# Mutating a nanobody against a ClpS domain protein

The target was an adaptor protein ClpS core domain-containing protein from Bacteroidota.

Target sequence: MKEKILRKSDRLSSGDEIYSLILYNDEINTFDHVIKSLVEICGHDSVQAEQCALIVHLKGSCDIKLGIREVLQAMSRSLNAKGLNSQVLKV

Starting nanobody, numbered sequentially along the chain: QLQLVESGGGLVQPGGSLRLSCEASGFTFSSSFIGWYRQAPGKQRELVAYITSHGGTVYADSVKGRFTISRDNAKNTVYLQMNSLRPEDTAIYYCAKLDSTFRPSSIDYWGKGTPVTVSS

Predicted structure:
Amino acid sequence: MKEKILRKSDRLSSGDEIYSLILYNDEINTFDHVIKSLVEICGHDSVQAEQCALIVHLKGSCDIKLGIREVLQAMSRSLNAKGLNSQVLKV
Amino acid sequence: QLQLVESGGGLVQPGGSLRLSCEASGFTFSSSFIGWYRQAPGKQRELVAYITSHGGTVYADSVKGRFTISRDNAKNTVYLQMNSLRPEDTAIYYCAKLDSTFRPSSIDYWGKGTPVTVSS
């Protein structure tokens, strides 16, 4: 993973930007698959992963992690490779 | 057989408290997500709270800060502590077991409900 977004010399207005990784619901996966993917890819513990999965199930989506754009984009690609629907959006 | 048996409902004054219980049998309780829904007269059934197998919780906005969901795996029981009750909390409260699928609004089993009346 690359760690480049925090360089102050690149942009005055973008140096403090925070992104959110969002997971969306689907009709294909099981809770177990979603929970294991969050633990494995995003580093959530069991309580956090279960809560995020439940929120996605009940409300359609959940902001599952905040952070640097490139780090979250790598996680999003890994989640999507496991068949999940995720996106990185600017906060 | 799979069962969810609610208890603890009753009549209470505004500002009062009640504790609902949901006793489960016929499935692996410790790995299940269990929640409470409620249905007021003439209205659709709505989510109140859920608890995950490892203790994560989700609450409806209307009950946050007043209701607390908890579980006791040794007793196969989920509790709903309802504080600062209001007349609009009047409803039949149902315990629900979540389906293993990630599909939206998948409920595997519903309890029969316990009535709660909040009246001044």

All structures and binding effects described here were predicted by a model, and none is an experimental result.

## H54G

Replacing the nanobody's H54 with glycine gave a poorer predicted binder than the start. This CDR2 histidine had rested against the target's S46, V47 and E50 and hydrogen-bonded to E50. The glycine candidate could not be placed on the target with confidence, plausibly because losing the ring removed both packing and polar support. The start remained the working design.

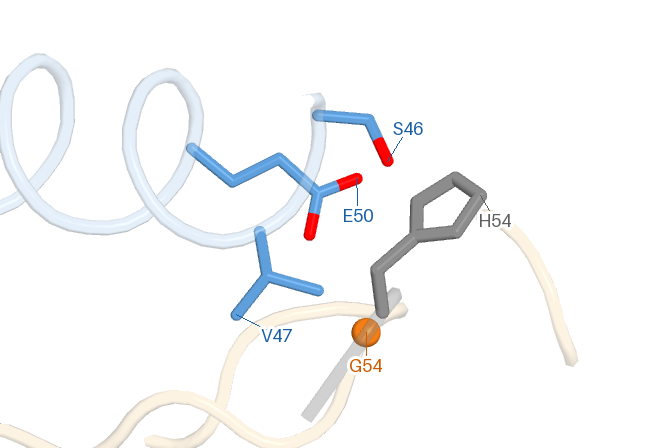
H54G beside target residues S46, V47 and E50, with the old side chain in gray, the new residue in orange and the target's residues in blue. Each close-up shows one of several predicted models, with close polar atoms joined by dashes; the text goes by what most predictions agree on, which may be fewer bonds.

## R103S

R103S, in CDR3, ranked better than the working design. Arginine had leaned on the target's E27 while its backbone hydrogen-bonded to the target's H57. Serine gave up that backbone bond but stayed against E27 and hydrogen-bonded to it. The nanobody's P104 and S105 also engaged E27, although its L47 lost touch with the target's L58.

Arginine might seem the natural partner for glutamate, but a small hydroxyl apparently let this loop settle more closely around the acid. The mutation was kept.

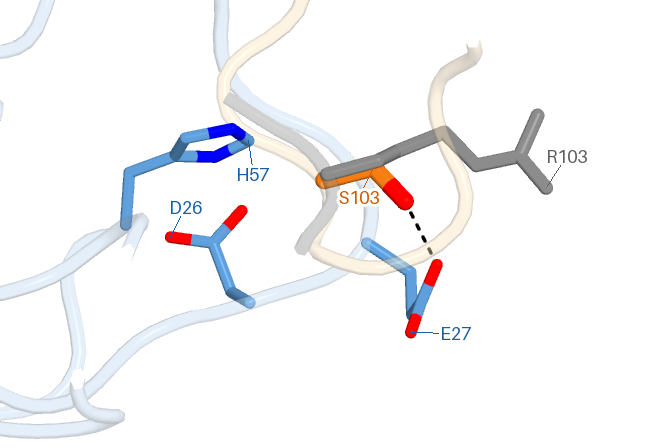
R103S with the target's D26, E27 and H57.

## F33M

The CDR1 mutation F33M scored far below the working design and was dropped. Methionine touched the same target residues as phenylalanine: F31, E50 and L54. Elsewhere, the nanobody's L47 regained the target's L58, and its H54 slipped off the target's S46. These shifts hardly explain so large a penalty, though a flat, rigid ring may fill this mostly greasy patch better than a flexible chain.

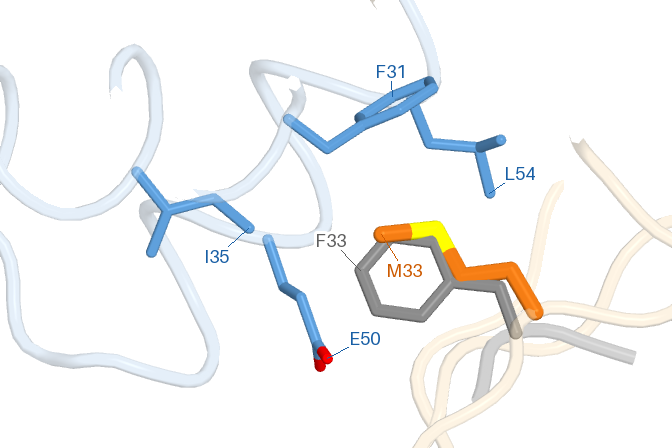
F33M among target residues F31, I35, E50 and L54.

## S103I

With S103I, the nanobody ranked far worse. Serine had nestled against the target's E27 and hydrogen-bonded to it, whereas the isoleucine candidate yielded no reliable bound structure. A branched hydrocarbon has no hydrogen bond to offer a carboxylate and may have crowded it as well. Serine stayed.

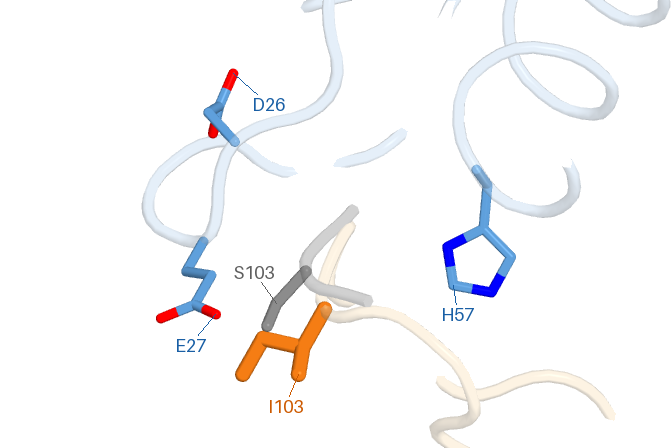
S103I near D26, E27 and H57 of the target.

## T101S

Trimming a methyl group from CDR3 with T101S was expected to enhance affinity. Both threonine and serine only grazed the target's N29, T30, F31 and H57, so the local contacts did not explain the gain. Elsewhere, the nanobody's L47 picked up the target's L58, and its L98 reached the target's L54. The smaller residue may have eased the seating of the loop, and it joined R103S in the working design.

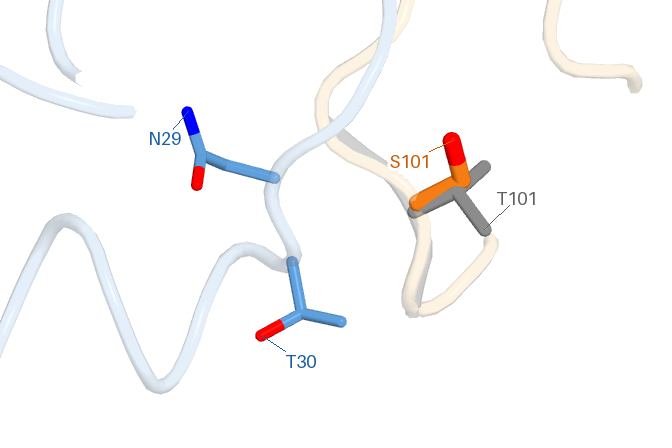
T101S next to the target's N29 and T30.

## D99G

D99G was inferior by the score and was set aside. This CDR3 position just brushed the target's F31 with either residue, but its neighbors shifted. The nanobody's S103 traded its hydrogen bond to the target's E27 for a backbone bond to H57, and its L98 moved from the target's L54 to H57. Glycine's flexibility may have loosened a useful loop shape.

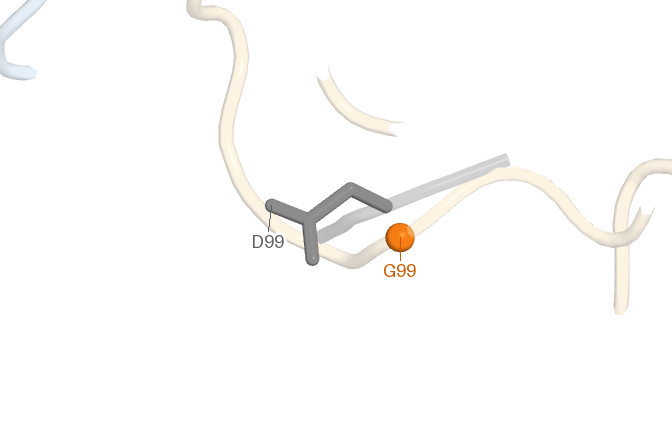
D99G, with no target residue close enough to be drawn.

## S100V

The candidate carrying S100V in CDR3 ranked worse. Valine preserved serine's main-chain hydrogen bond with the backbone of the target's F31, and the only contact lost was between the nanobody's L47 and the target's L58. The cause was unclear, although a branched, nonpolar side chain may suit this spot less well than a polar one. The working design kept S100.

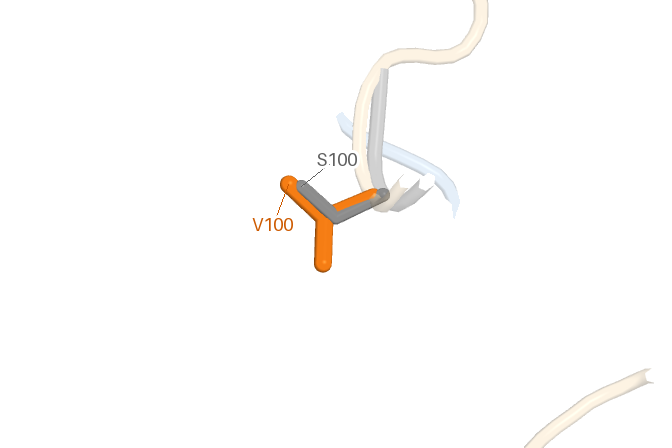
S100V on the nanobody, with no target residue near enough to show.

## L98T

L98T was expected to reduce affinity and was not adopted. In CDR3, leucine had spanned the target's F31 and L54, whereas threonine reached only F31. The nanobody's T52 gained contact with L54, but that apparently could not compensate for a shorter, more polar residue between these hydrophobic side chains.

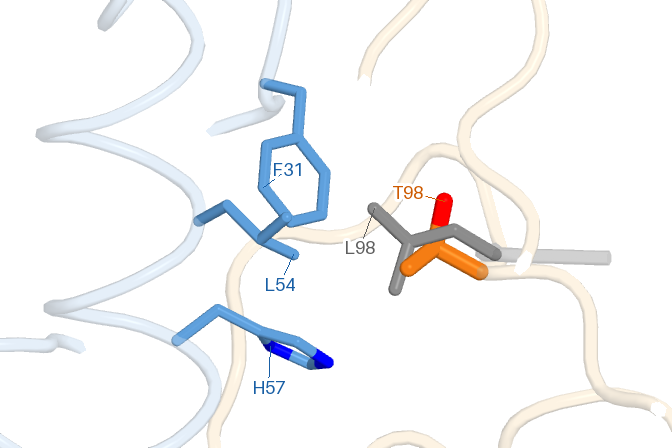
L98T facing target residues F31, L54 and H57.

## V58Y

In CDR2, V58Y scored about level with the working design. Valine had sat against the target's L54. Tyrosine instead lay along the target's L58 and K59 and hydrogen-bonded to K59. Meanwhile, the nanobody's T52 gained the target's L54, its L98 lost that contact, and its S53 lost a hydrogen bond to the target's E50. Gains and losses seemed to cancel, and valine was retained.

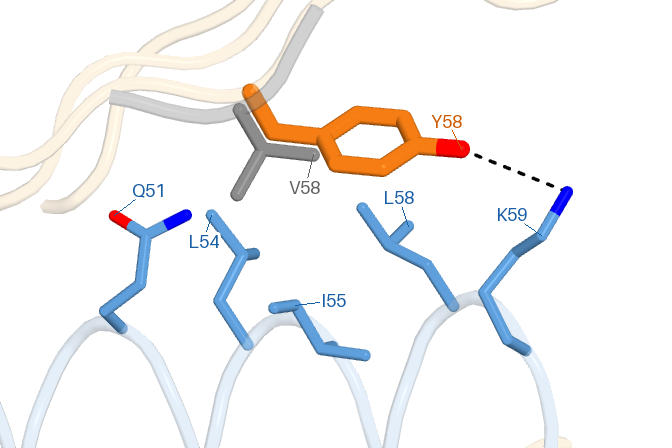
V58Y with the target's Q51, L54, I55, L58 and K59.

## S100N

S100N left predicted affinity essentially unchanged. Asparagine maintained the backbone pairing with the target's F31 and added hydrogen bonds to the side chain and backbone of the target's D32, while the nanobody's L98 came away from the target's L54. New polar bonds often do little more than replace bonds to water, which may have happened here. The mutation was not carried forward.

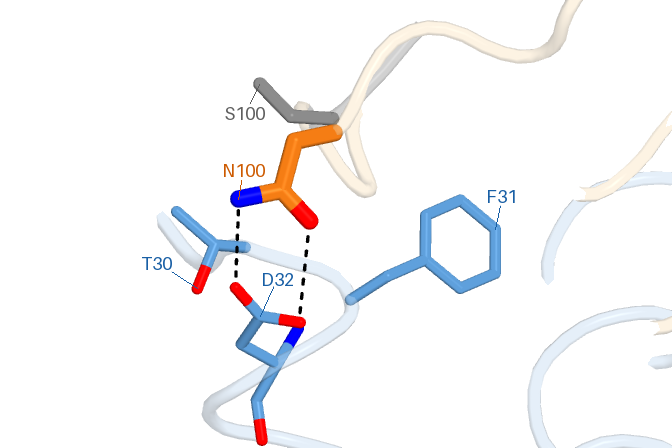
S100N alongside target residues T30, F31 and D32.

## S101E

Introducing glutamate with S101E made a far poorer predicted binder. Like serine, it only skimmed the target's N29, T30, F31 and H57, so the contacts offered no explanation. A preference for small size would fit the results for serine, threonine and glutamate alike, and negative charge may also be unwelcome near this acidic stretch of the target. S101 remained.

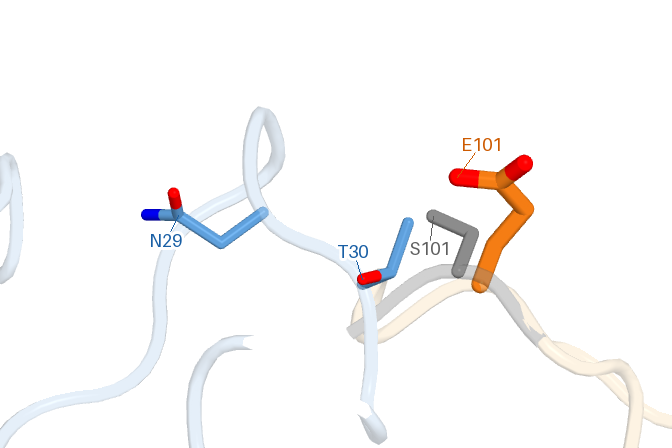
S101E beside N29 and T30 of the target.

## P104L

P104L ranked far below the working design and was discarded. The CDR3 proline had fitted against the target's N25 and E27. Leucine kept N25 but exchanged E27 for H57, which the nanobody's L98 and S103 also engaged. Proline restricts the backbone, and losing that constraint probably cost more than the new contacts returned.

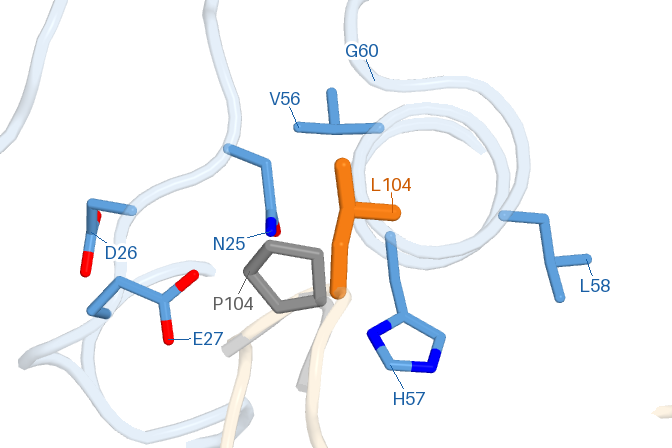
P104L with nearby target residues, including N25, E27 and H57.

## T52Y

By the score, the CDR2 mutation T52Y was greatly inferior. Threonine had tucked against the target's E50 and hydrogen-bonded to it. With tyrosine, the prediction gave no trustworthy arrangement of the complex. Both residues carry a hydroxyl, but tyrosine holds it at the end of a large ring that probably could not fit against the target's helix. T52 was left in place.

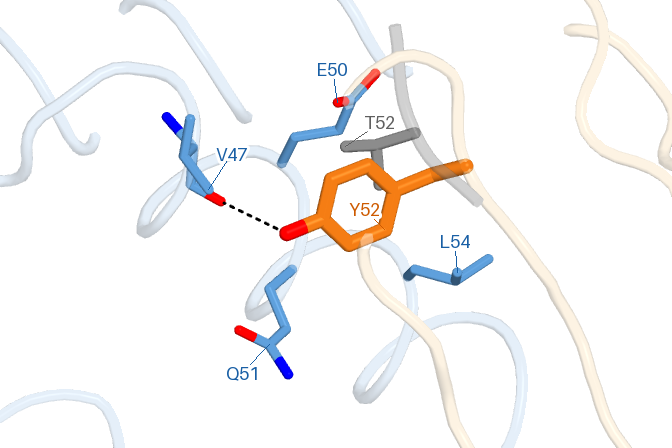
T52Y near the target's V47, E50, Q51 and L54.

## P104Q

P104Q was expected to reduce affinity sharply. Glutamine lost proline's contacts with the target's N25 and E27 and made only glancing contact with H57. The nanobody's S103 also lost its hydrogen bond to E27, and its L98 switched from the target's L54 to H57. Since greasy and polar replacements both fared badly, proline's shape was probably what mattered, and it stayed.

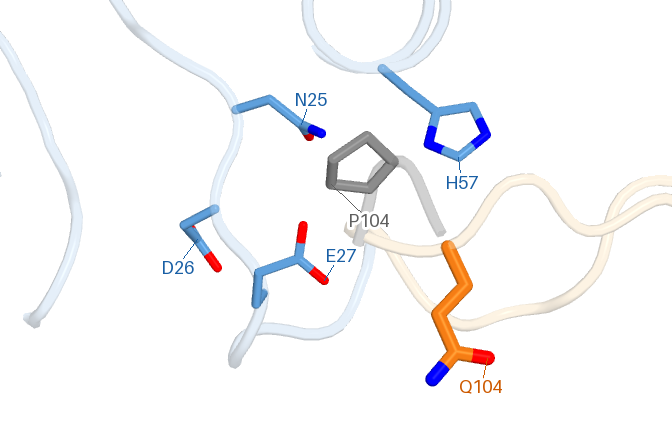
P104Q with target residues N25, D26, E27 and H57.

## F102M

The F102M candidate scored far below the working design and was rejected. The CDR3 phenylalanine had occupied a pocket formed by the target's N25, D26, T30, F31, V34, A53, V56 and H57, with backbone hydrogen bonds to N29 and H57.

Methionine no longer pressed against N25, D26 or A53, and its backbone bonded to N25 in place of N29. The nanobody's S103 also let go of the target's E27, although its S106 gained a hydrogen bond to H57. The aromatic ring appeared both to fill the pocket and to position the surrounding loop.

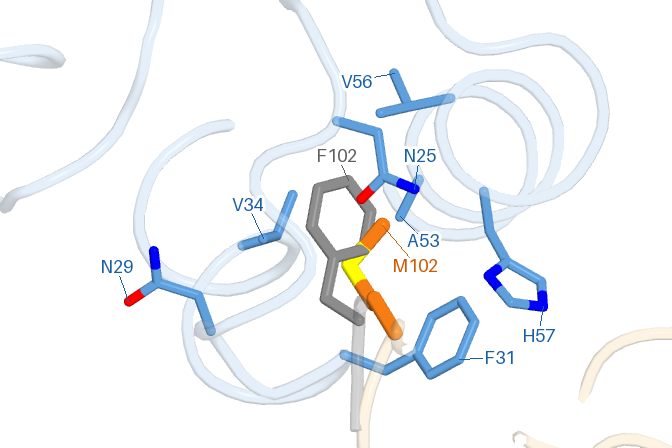
F102M amid the target's N25, N29, F31, V34, A53, V56 and H57.

## D108I

D108I produced a better predicted binder and entered the working design. Neither aspartate nor isoleucine made lasting contact with the target from this CDR3 position. The nanobody's L98 moved from the target's L54 to H57, and its S53 lost a hydrogen bond to the target's E50, neither of which clearly explained the gain. The effect was presumably indirect, perhaps through loop packing or the removal of a negative charge.

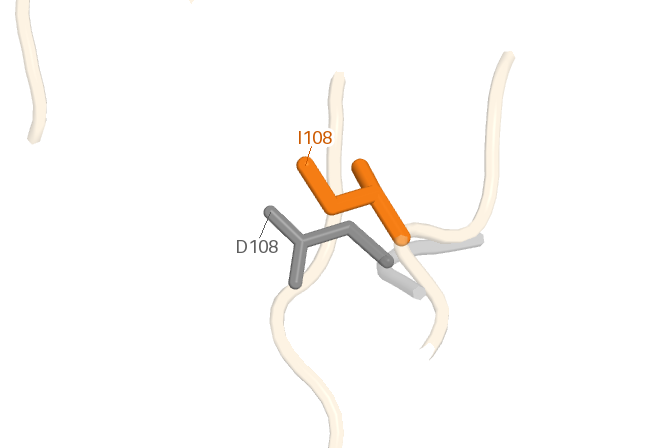
D108I, with no target residue within drawing distance.

## R103S, T101S and D108I together

The best design overall carried these three CDR3 mutations and ranked far better than the start, with a confidently predicted interface.

Final sequence: QLQLVESGGGLVQPGGSLRLSCEASGFTFSSSFIGWYRQAPGKQRELVAYITSHGGTVYADSVKGRFTISRDNAKNTVYLQMNSLRPEDTAIYYCAKLDSSFSPSSIIYWGKGTPVTVSS

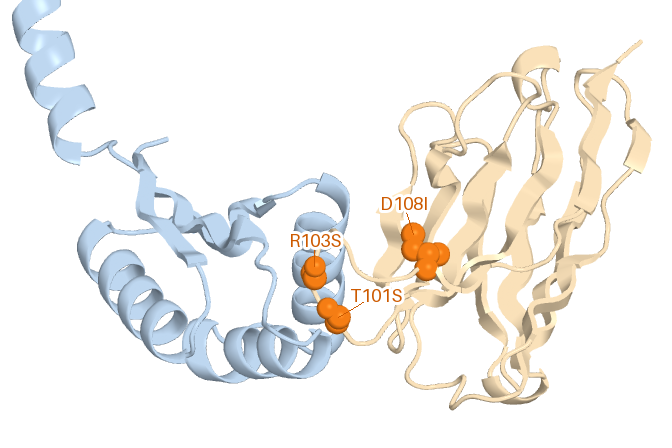
The whole final complex, with the target in pale blue, the nanobody in pale orange and the side chains changed by T101S, R103S and D108I as orange spheres.

## What this target wants from a binder

The predictions favored aromatic anchors, with the nanobody's F102 in the pocket around the target's F31, V34, V56 and H57, and its F33 on the adjoining F31, E50 and L54 patch. Methionine was a poor substitute at either position. Beside them, the nanobody's L98 supplied hydrophobic reach that threonine lacked.

Around that core, they favored well-fitted hydrogen-bond partners for the target's glutamates: the nanobody's T52 and H54 for E50, and its S103 and S105 for E27. Within CDR3, they preferred proline at 104, a small serine at 101, a polar residue at 100 and, away from the interface, isoleucine over aspartate at 108.

The nanobody changes to avoid were bulk at 52 or 103, glycine at 54 or 99, glutamate at 101 and loss of the proline. Extra hydrogen bonds to the target's D32 or K59 brought no predicted benefit, which suggested that snug anchors and a well-shaped loop counted for more than added contacts.